# Changing a nanobody against a LuxR-type helix-turn-helix protein

The target, an HTH LuxR-type domain-containing protein from Burkholderiaceae (possibly just one domain): MHVGNSTGRHRPKALPSVHSPPAKASLSARELTIAQLVISGRSSKEIAKALAISPATVRKHRENIFRRVGVHSAVQLSVWWSQP

The starting binder, a 125-residue nanobody: QVQLQESGGGTVQPGGSLKLSCSAAPESSISALAMGWFRQAPGQEREFVAGIYPDGEITYYADSVKGRFTISRDNAMNAVYLQMNSVKAEDTAVYYCAASGRPILKWRPEDFDYWGQGTQVTVSS

Computed backbone of the complex, before any changes:
């Protein structure tokens, strides 16, 4: 991993904020459900059908979850989910 | 650590109904977890019965129980339920509640980290 020259001014690294990403308990039940379905490989269209909402709404939820957790992919979300 | 405890098992006549409950202590919240019911008859492997995601809306059922069994959850009570209607002799088994701390891929026993001790359901004429 290449890290910039900010090591000497250390705050918790890897994320833009100075605190850890939220624990699973801080996500809503709907967000947790969508996150689990994303990690299990379901598409936004499949999730939308299961929840009876639009695919655009699912994509919005997915974007919000990724931003809140601090990840950029379903693979990274899966790694985050596997941590305590 | 999640400690799951099933209740509500017993003897029921064919065509009858029974409701199983599964709960955890308040300090071991299950509200964030995907939850499942499995069953095991003597000499058989543990098989999937029903599953539910945290929002209580996404559910799955084994073909053998569709239309007869309903899984539900009450996150405020830290509990999951299995309503068993129109029971048949083939439903006789020990029923287990399970919770997963990992993503559920195929709703197989290997996807689940936490298990209750089981509750016996016997369907007898």
């Amino acid at each position: 991993m290449h890290v910039g020259n900010s090591t000497g001014r250390h705050r918790p690294k890897a994320l833009p904020s100075v605190h850890s990403p939220p624990a699973k308990a801080s996500l809503s039940a709907r967000e947790l459900t969508i996150a689990q379905l994303v990690i299990s490989g379901r598409s936004s269209k499949e999730i939308a059908k299961a929840l009876a909402i639009s695919p655009a709404t699912v994509r919005k939820h997915r974007e919000n979850i990724f931003r809140r957790v601090g990840v950029h992919s379903a693979v990274q979300l899966s790694v985050w989910w596997s941590q305590p | 650590q999640v400690q799951l405890q099933e209740s509500g098992g017993g003897t029921v006549q064919p065509g009858g109904s029974l409701k199983l409950s599964c709960s955890a202590a308040p300090e071991s919240s299950i509200s964030a977890l995907a939850m499942g019911w499995f069953r095991q008859a003597p000499g058989q492997e543990r098989e999937f019965v029903a599953g539910i995601y945290p929002d209580g809306e996404i559910t799955y059922y084994a073909d053998s129980v569709k239309g007869r069994f309903t899984i539900s959850r009450d996150n405020a009570m830290n509990a999951v339920y299995l309503q068993m209607n129109s029971v048949k002799a083939e439903d006789t088994a020990v029923y287990y509640c399970a919770a997963s701390g990992r993503p559920i891929l195929k709703w197989r026993p290997e996807d689940f980290d936490y298990w209750g001790q089981g509750t016996q359901v016997t369907v007898s004429s």

The site is largely helical. The binder's CDR2 lies across target residues A29, R30, L32, T33, Q36, L37, A50 and L51 and reaches R42 in a loop. CDR1 meets the target's Q36, and CDR3 meets its I39 and W81. Numbering is sequential along each chain, not by an antibody scheme.

All structures and binding changes here are computed predictions, not observations. Each variant is built on the best design so far, the baseline, and compared with it.

## D55E

The binder's D55 touches target A29, hydrogen-bonds to T33 and forms a salt bridge with R30. What happens with a longer acid?

The variant scores below the baseline, and its position on the target is uncertain. The charge is the same, so the extra length may be the difficulty.

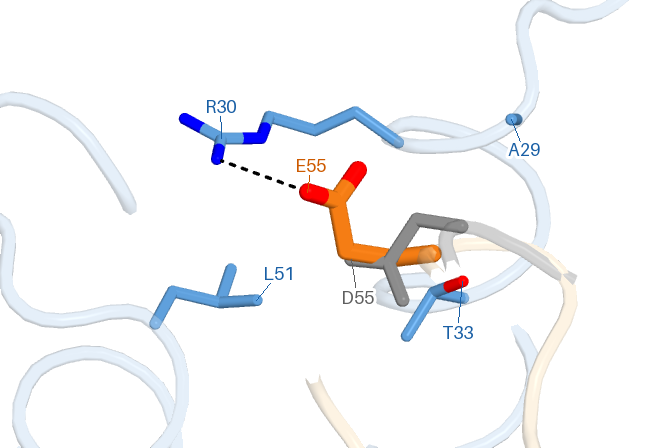
D55E near target A29, R30, T33 and L51, with the old side chain gray, the new one orange and target residues blue. The close-ups each come from a single predicted structure, whose polar contacts are dashed; only those that persist from model to model count as bonds in the text.

## G101A

G101 in the binder's CDR3 only grazes target W81. Does adding a methyl group matter?

The variant scores level with the baseline and is not kept. A101 hydrogen-bonds to W81 through its backbone, which requires no particular side chain.

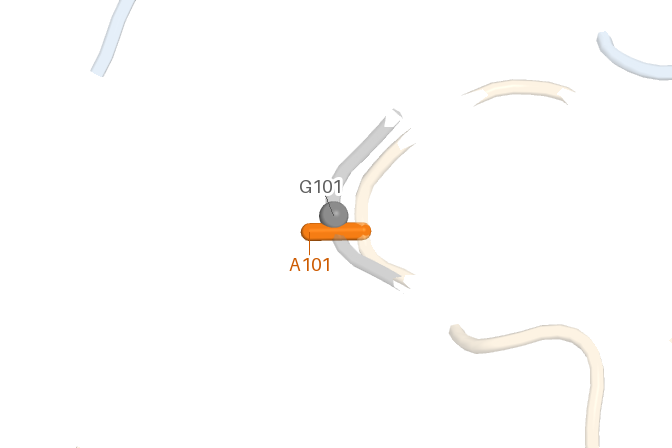
G101A, with no target residue close enough to be drawn.

## I58V

The binder's I58 rests against target T33, A50 and L51. What does removing one carbon do?

The modelled interface improves greatly, and I58V joins the baseline. Valine touches the same residues, so the contacts do not explain the gain. The smaller side chain may simply fit more comfortably.

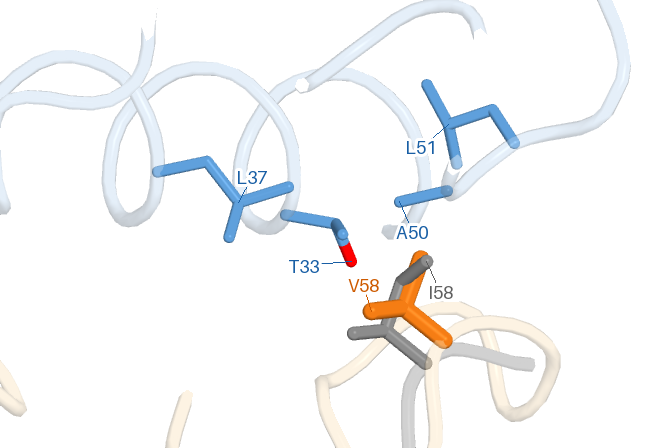
I58V beside target T33, L37, A50 and L51.

## Y53H

The binder's Y53 lies over target T33, Q36 and L37. How does a smaller, more polar ring fare?

This variant is a much poorer predicted binder. H53 keeps those neighbours and adds a hydrogen bond to Q36, while binder I104 loses its backbone bond to target S40. Tyrosine's broader ring probably covers this partly nonpolar patch better.

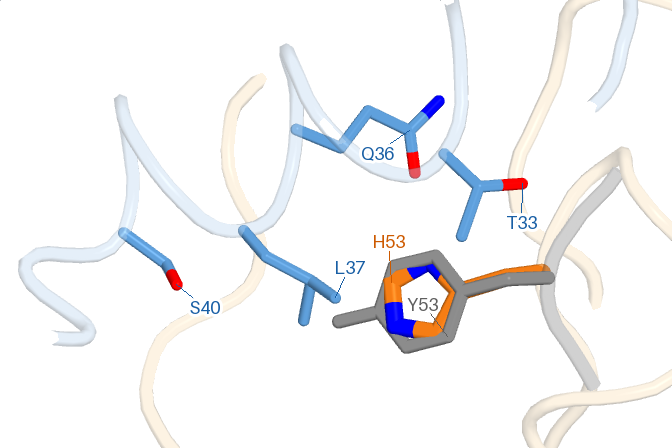
Y53H with target T33, Q36, L37 and S40.

## P54G

The binder's P54 nestles among target A29, L32, T33 and Q36. What follows from swapping it for glycine?

The variant scores far below the baseline and cannot be placed reliably. Glycine removes both a nonpolar ring and a restraint on the backbone, and either could matter.

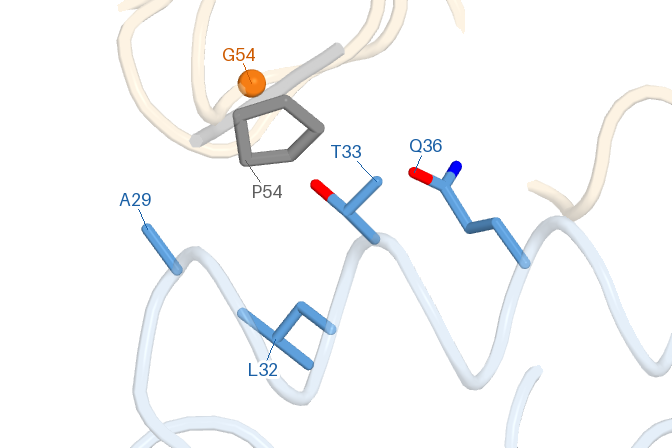
P54G among target A29, L32, T33 and Q36.

## D55N

The binder's D55 pairs with target R30 and sits against T33. How does a neutral side chain of similar shape compare?

The modelled interface deteriorates. N55 keeps the backbone hydrogen bond to T33 and touches A29, but the salt bridge is gone. Together with D55E, this suggests that both charge and length count.

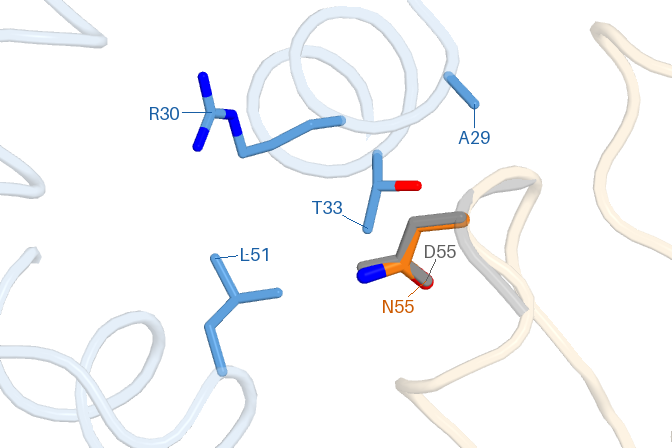
D55N near target A29, R30, T33 and L51.

## D55H + G101M

Binder D55 contacts target R30 and T33, while binder G101 now bonds to W81 through its backbone. What do larger residues at both positions bring?

The result is a poorer predicted binder. Both positions keep their backbone bonds, and H55 leans on R30, T33 and L51 without a salt bridge. Losing the acid is a plausible cause, but methionine's share cannot be separated.

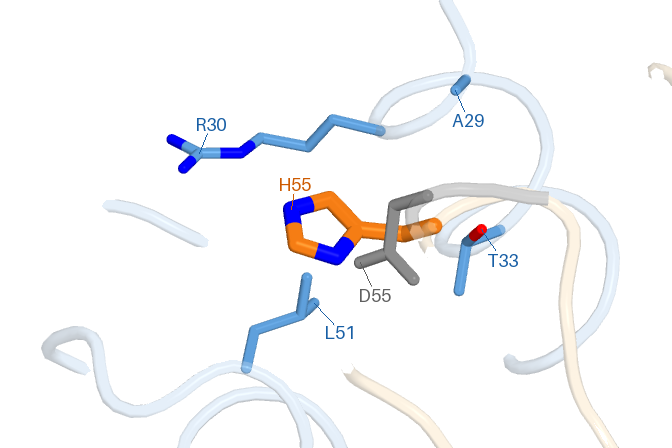
D55H with target A29, R30, T33 and L51.

## P103V

P103 in the binder's CDR3 sits against target I39. What difference does valine make?

The modelled interface is essentially unchanged in quality, so proline stays. V103 touches I39 and S40, while binder I104 loses its backbone bond to S40. Another compact nonpolar residue seems acceptable here.

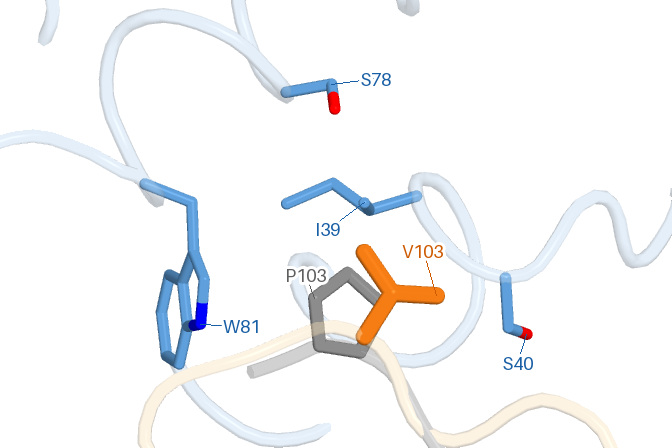
P103V near target I39, S40, S78 and W81.

## A34I + L105K

Binder A34 just brushes target Q36, and binder L105 is in slight contact with S40 and R42. How do added bulk at the first and a positive charge at the second play out?

The variant scores above the baseline, and both changes are carried forward. I34 now presses against Q36, while K105 only skims S40, G41 and R42. Elsewhere, binder Y60 gains a hydrogen bond to target R42, binder P103 meets W81, and the I104 backbone switches from S40 to R42. Closer packing and a shifted CDR3 could both contribute, so neither change gets sole credit.

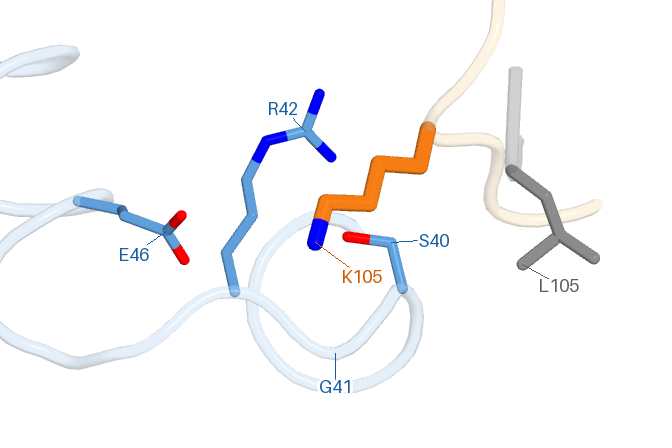
L105K beside target S40, G41, R42 and E46.

## A32I + V58I

The backbone of binder A32 bonds to target Q36, and binder V58 contacts T33, A50 and L51. What does isoleucine at both positions do?

The modelled interface deteriorates sharply. I32 reaches target A25 and L32 but loses the Q36 bond, I58 keeps valine's neighbours, and binder D55 gains contact with A29. The earlier I58V result casts suspicion on position 58, though this pair alone cannot settle it.

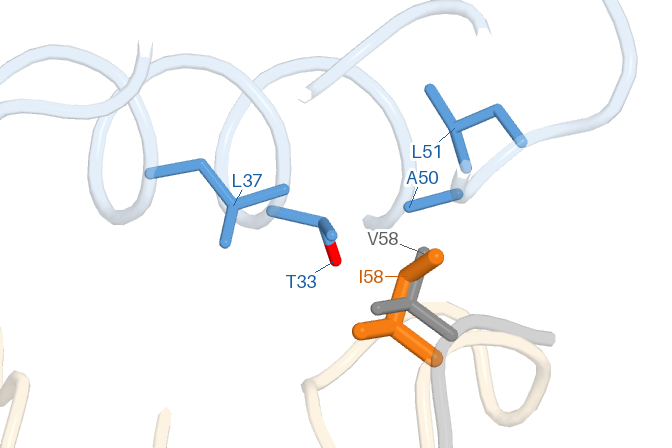
V58I beside target T33, L37, A50 and L51.

## D55R

In this baseline, binder D55 touches target T33 and bonds to it through the backbone. What if its charge is reversed?

The variant is a far poorer predicted binder, with no dependable placement. A long, positive side chain near target R30 probably brings both crowding and repulsion.

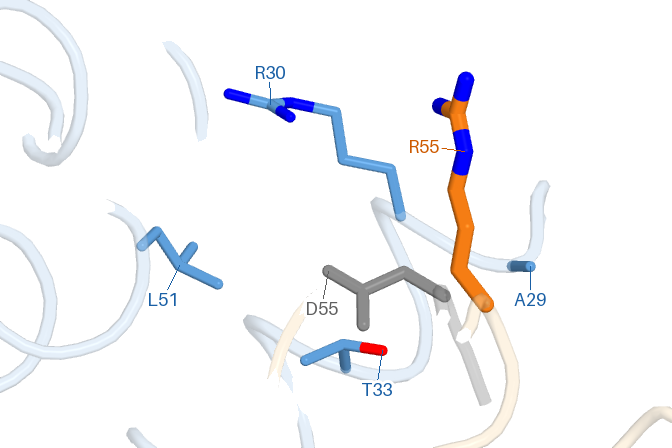
D55R near target A29, R30, T33 and L51.

## A32I

Binder A32 makes its backbone bond to target Q36. What does isoleucine do here by itself?

The variant scores about even with the baseline, and alanine stays. I32 keeps the Q36 bond and adds contacts with target A25 and L32, while binder D55 again meets A29. The extra contact brings no predicted gain, and V58I now looks like the main liability in the earlier pair.

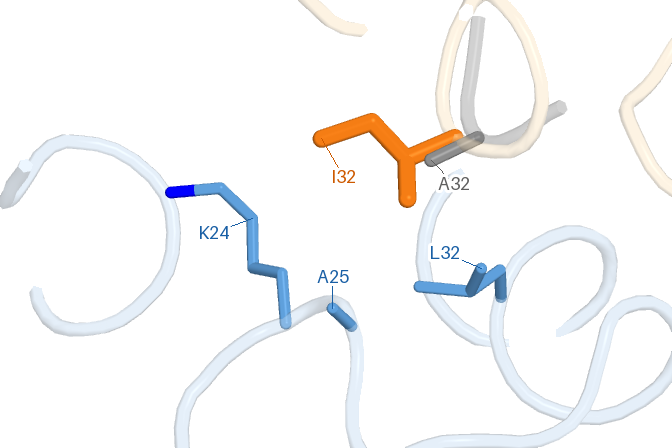
A32I with target K24, A25 and L32.

## I34F + Y53Q

Binder I34 and Y53 both touch target Q36, and Y53 also covers T33 and L37. How does the design respond to gaining a ring at 34 and losing one at 53?

It scores far below the baseline, and how it would sit on the target is unclear. Losing tyrosine's ring would fit the Y53H result, but phenylalanine could also crowd the interface.

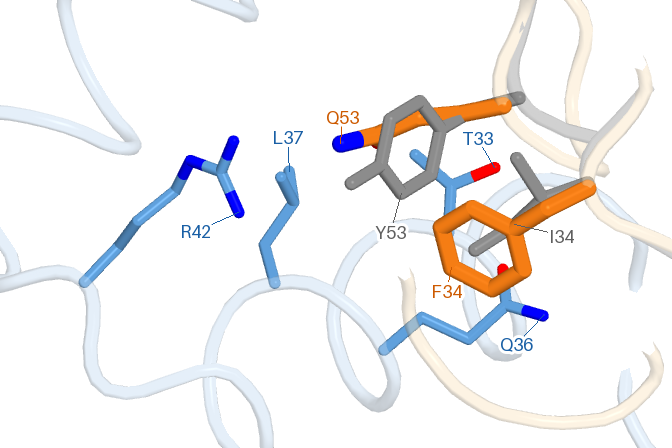
Y53Q and I34F laid onto the earlier design's pose, with target T33, Q36, L37 and R42.

## I104A

Binder I104 hydrogen-bonds to target R42 through its backbone. What comes of trimming its side chain?

The variant is a better predicted binder and becomes the baseline. A104 only grazes S40 and R42, but neighbouring K105 takes over the backbone bond to R42 and forms a salt bridge with target E46. Binder P54 loses contact with A29. Removing bulk probably lets CDR3 settle where the lysine can reach the acid.

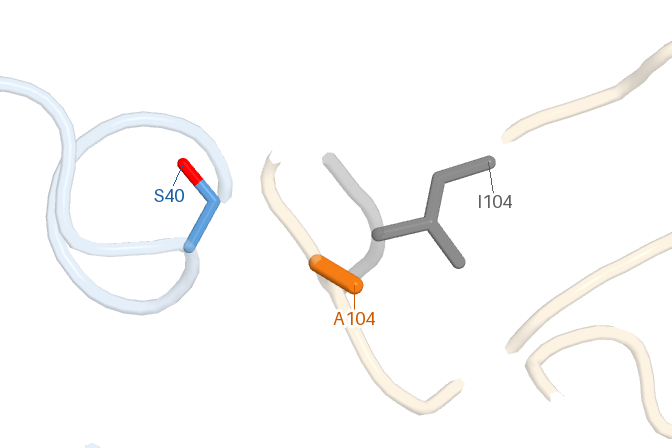
I104A next to target S40.

## P103Q

Binder P103 now contacts target Q36, I39, S40 and W81. How does a flexible, polar residue do in its place?

The modelled interface deteriorates. Q103 touches only I39 and S40. Binder P54 regains A29 and the backbone bond to R42 returns to A104, but K105 loses its links to R42 and E46. Since valine was tolerated on an earlier baseline, the position may need compact nonpolar character more than proline itself.

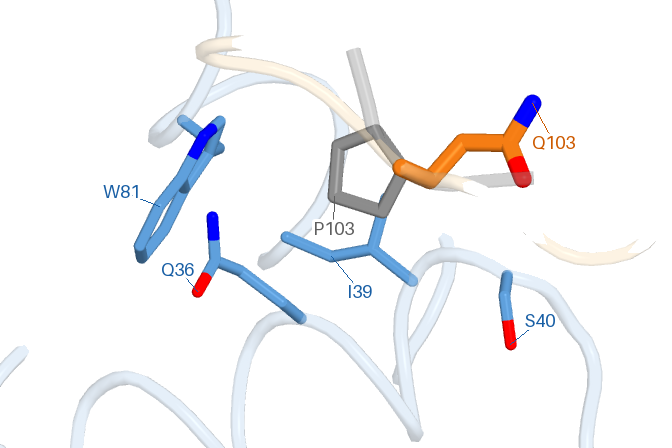
P103Q with target Q36, I39, S40 and W81.

## Y53F + D55A

Binder Y53 covers target T33, Q36 and L37 and now hydrogen-bonds to R42, while binder D55 contacts T33 and again pairs with R30. What happens without their polar groups?

The variant falls far below the baseline. F53 keeps the ring contacts and A55 keeps its hold on T33, but the links to both arginines vanish. Binder P54 trades T33 for A29, V58 loses L37 and P103 loses Q36. The missing polar interactions are the likely cause, in unknown proportion.

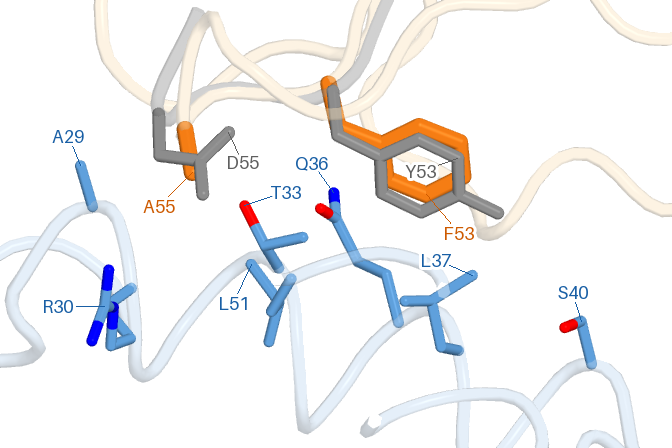
Y53F and D55A with target A29, R30, T33, Q36, L37, S40 and L51.

## Y60P

Binder Y60 hydrogen-bonds to target R42. What does proline do here?

The modelled interface deteriorates severely, leaving the binding geometry in doubt. Proline cannot supply tyrosine's hydroxyl and may also distort the strand.

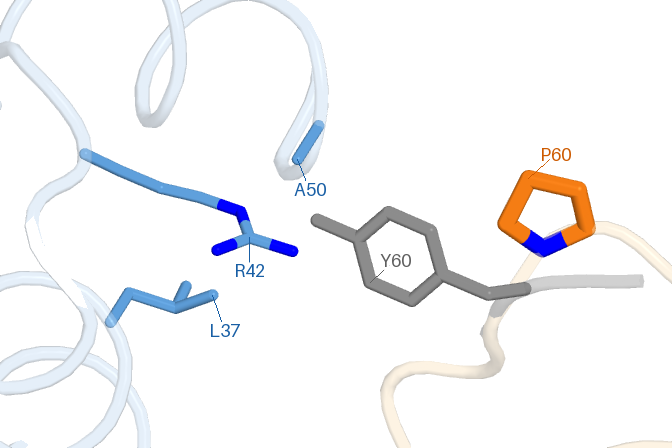
Y60P near target L37, R42 and A50.

## What this target wants

The best design carries A34I + I58V + I104A + L105K. It is a far better predicted binder than the start, and its interface is modelled with confidence.

Its sequence: QVQLQESGGGTVQPGGSLKLSCSAAPESSISALIMGWFRQAPGQEREFVAGIYPDGEVTYYADSVKGRFTISRDNAMNAVYLQMNSVKAEDTAVYYCAASGRPAKKWRPEDFDYWGQGTQVTVSS

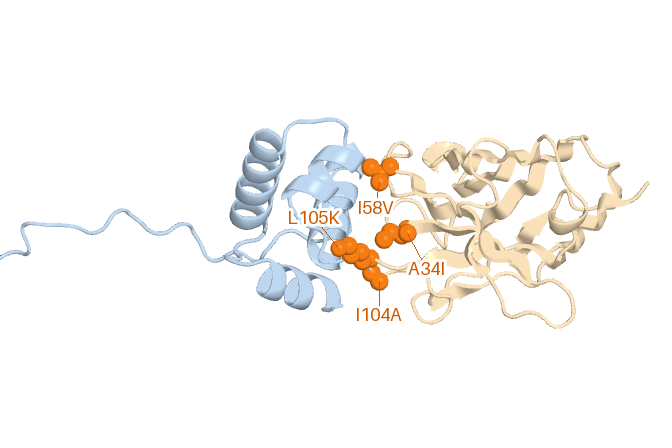
The whole final complex, with the target pale blue, the binder pale orange and side chains that differ from the start as orange spheres.

The predictions favor a close-fitting CDR2 around target T33. That means tyrosine at binder position 53 over Q36 and L37, proline at 54 against L32, a short acid at 55 facing R30, valine at 58 beside A50, and tyrosine at 60 reaching R42.

In CDR3 they favor a compact nonpolar residue at 103 against target I39, a small one at 104, and lysine at 105 within reach of E46. Isoleucine at 34 in CDR1 suits target Q36, though its benefit was never separated from that of L105K. Binder positions 32 and 101 contribute backbone bonds and gain nothing from the larger side chains tried.

The predictions argue against lengthening, neutralizing or reversing the acid at 55, replacing the tyrosines at 53 or 60, putting glycine at 54 or glutamine at 103, and restoring bulk at 58 or 104.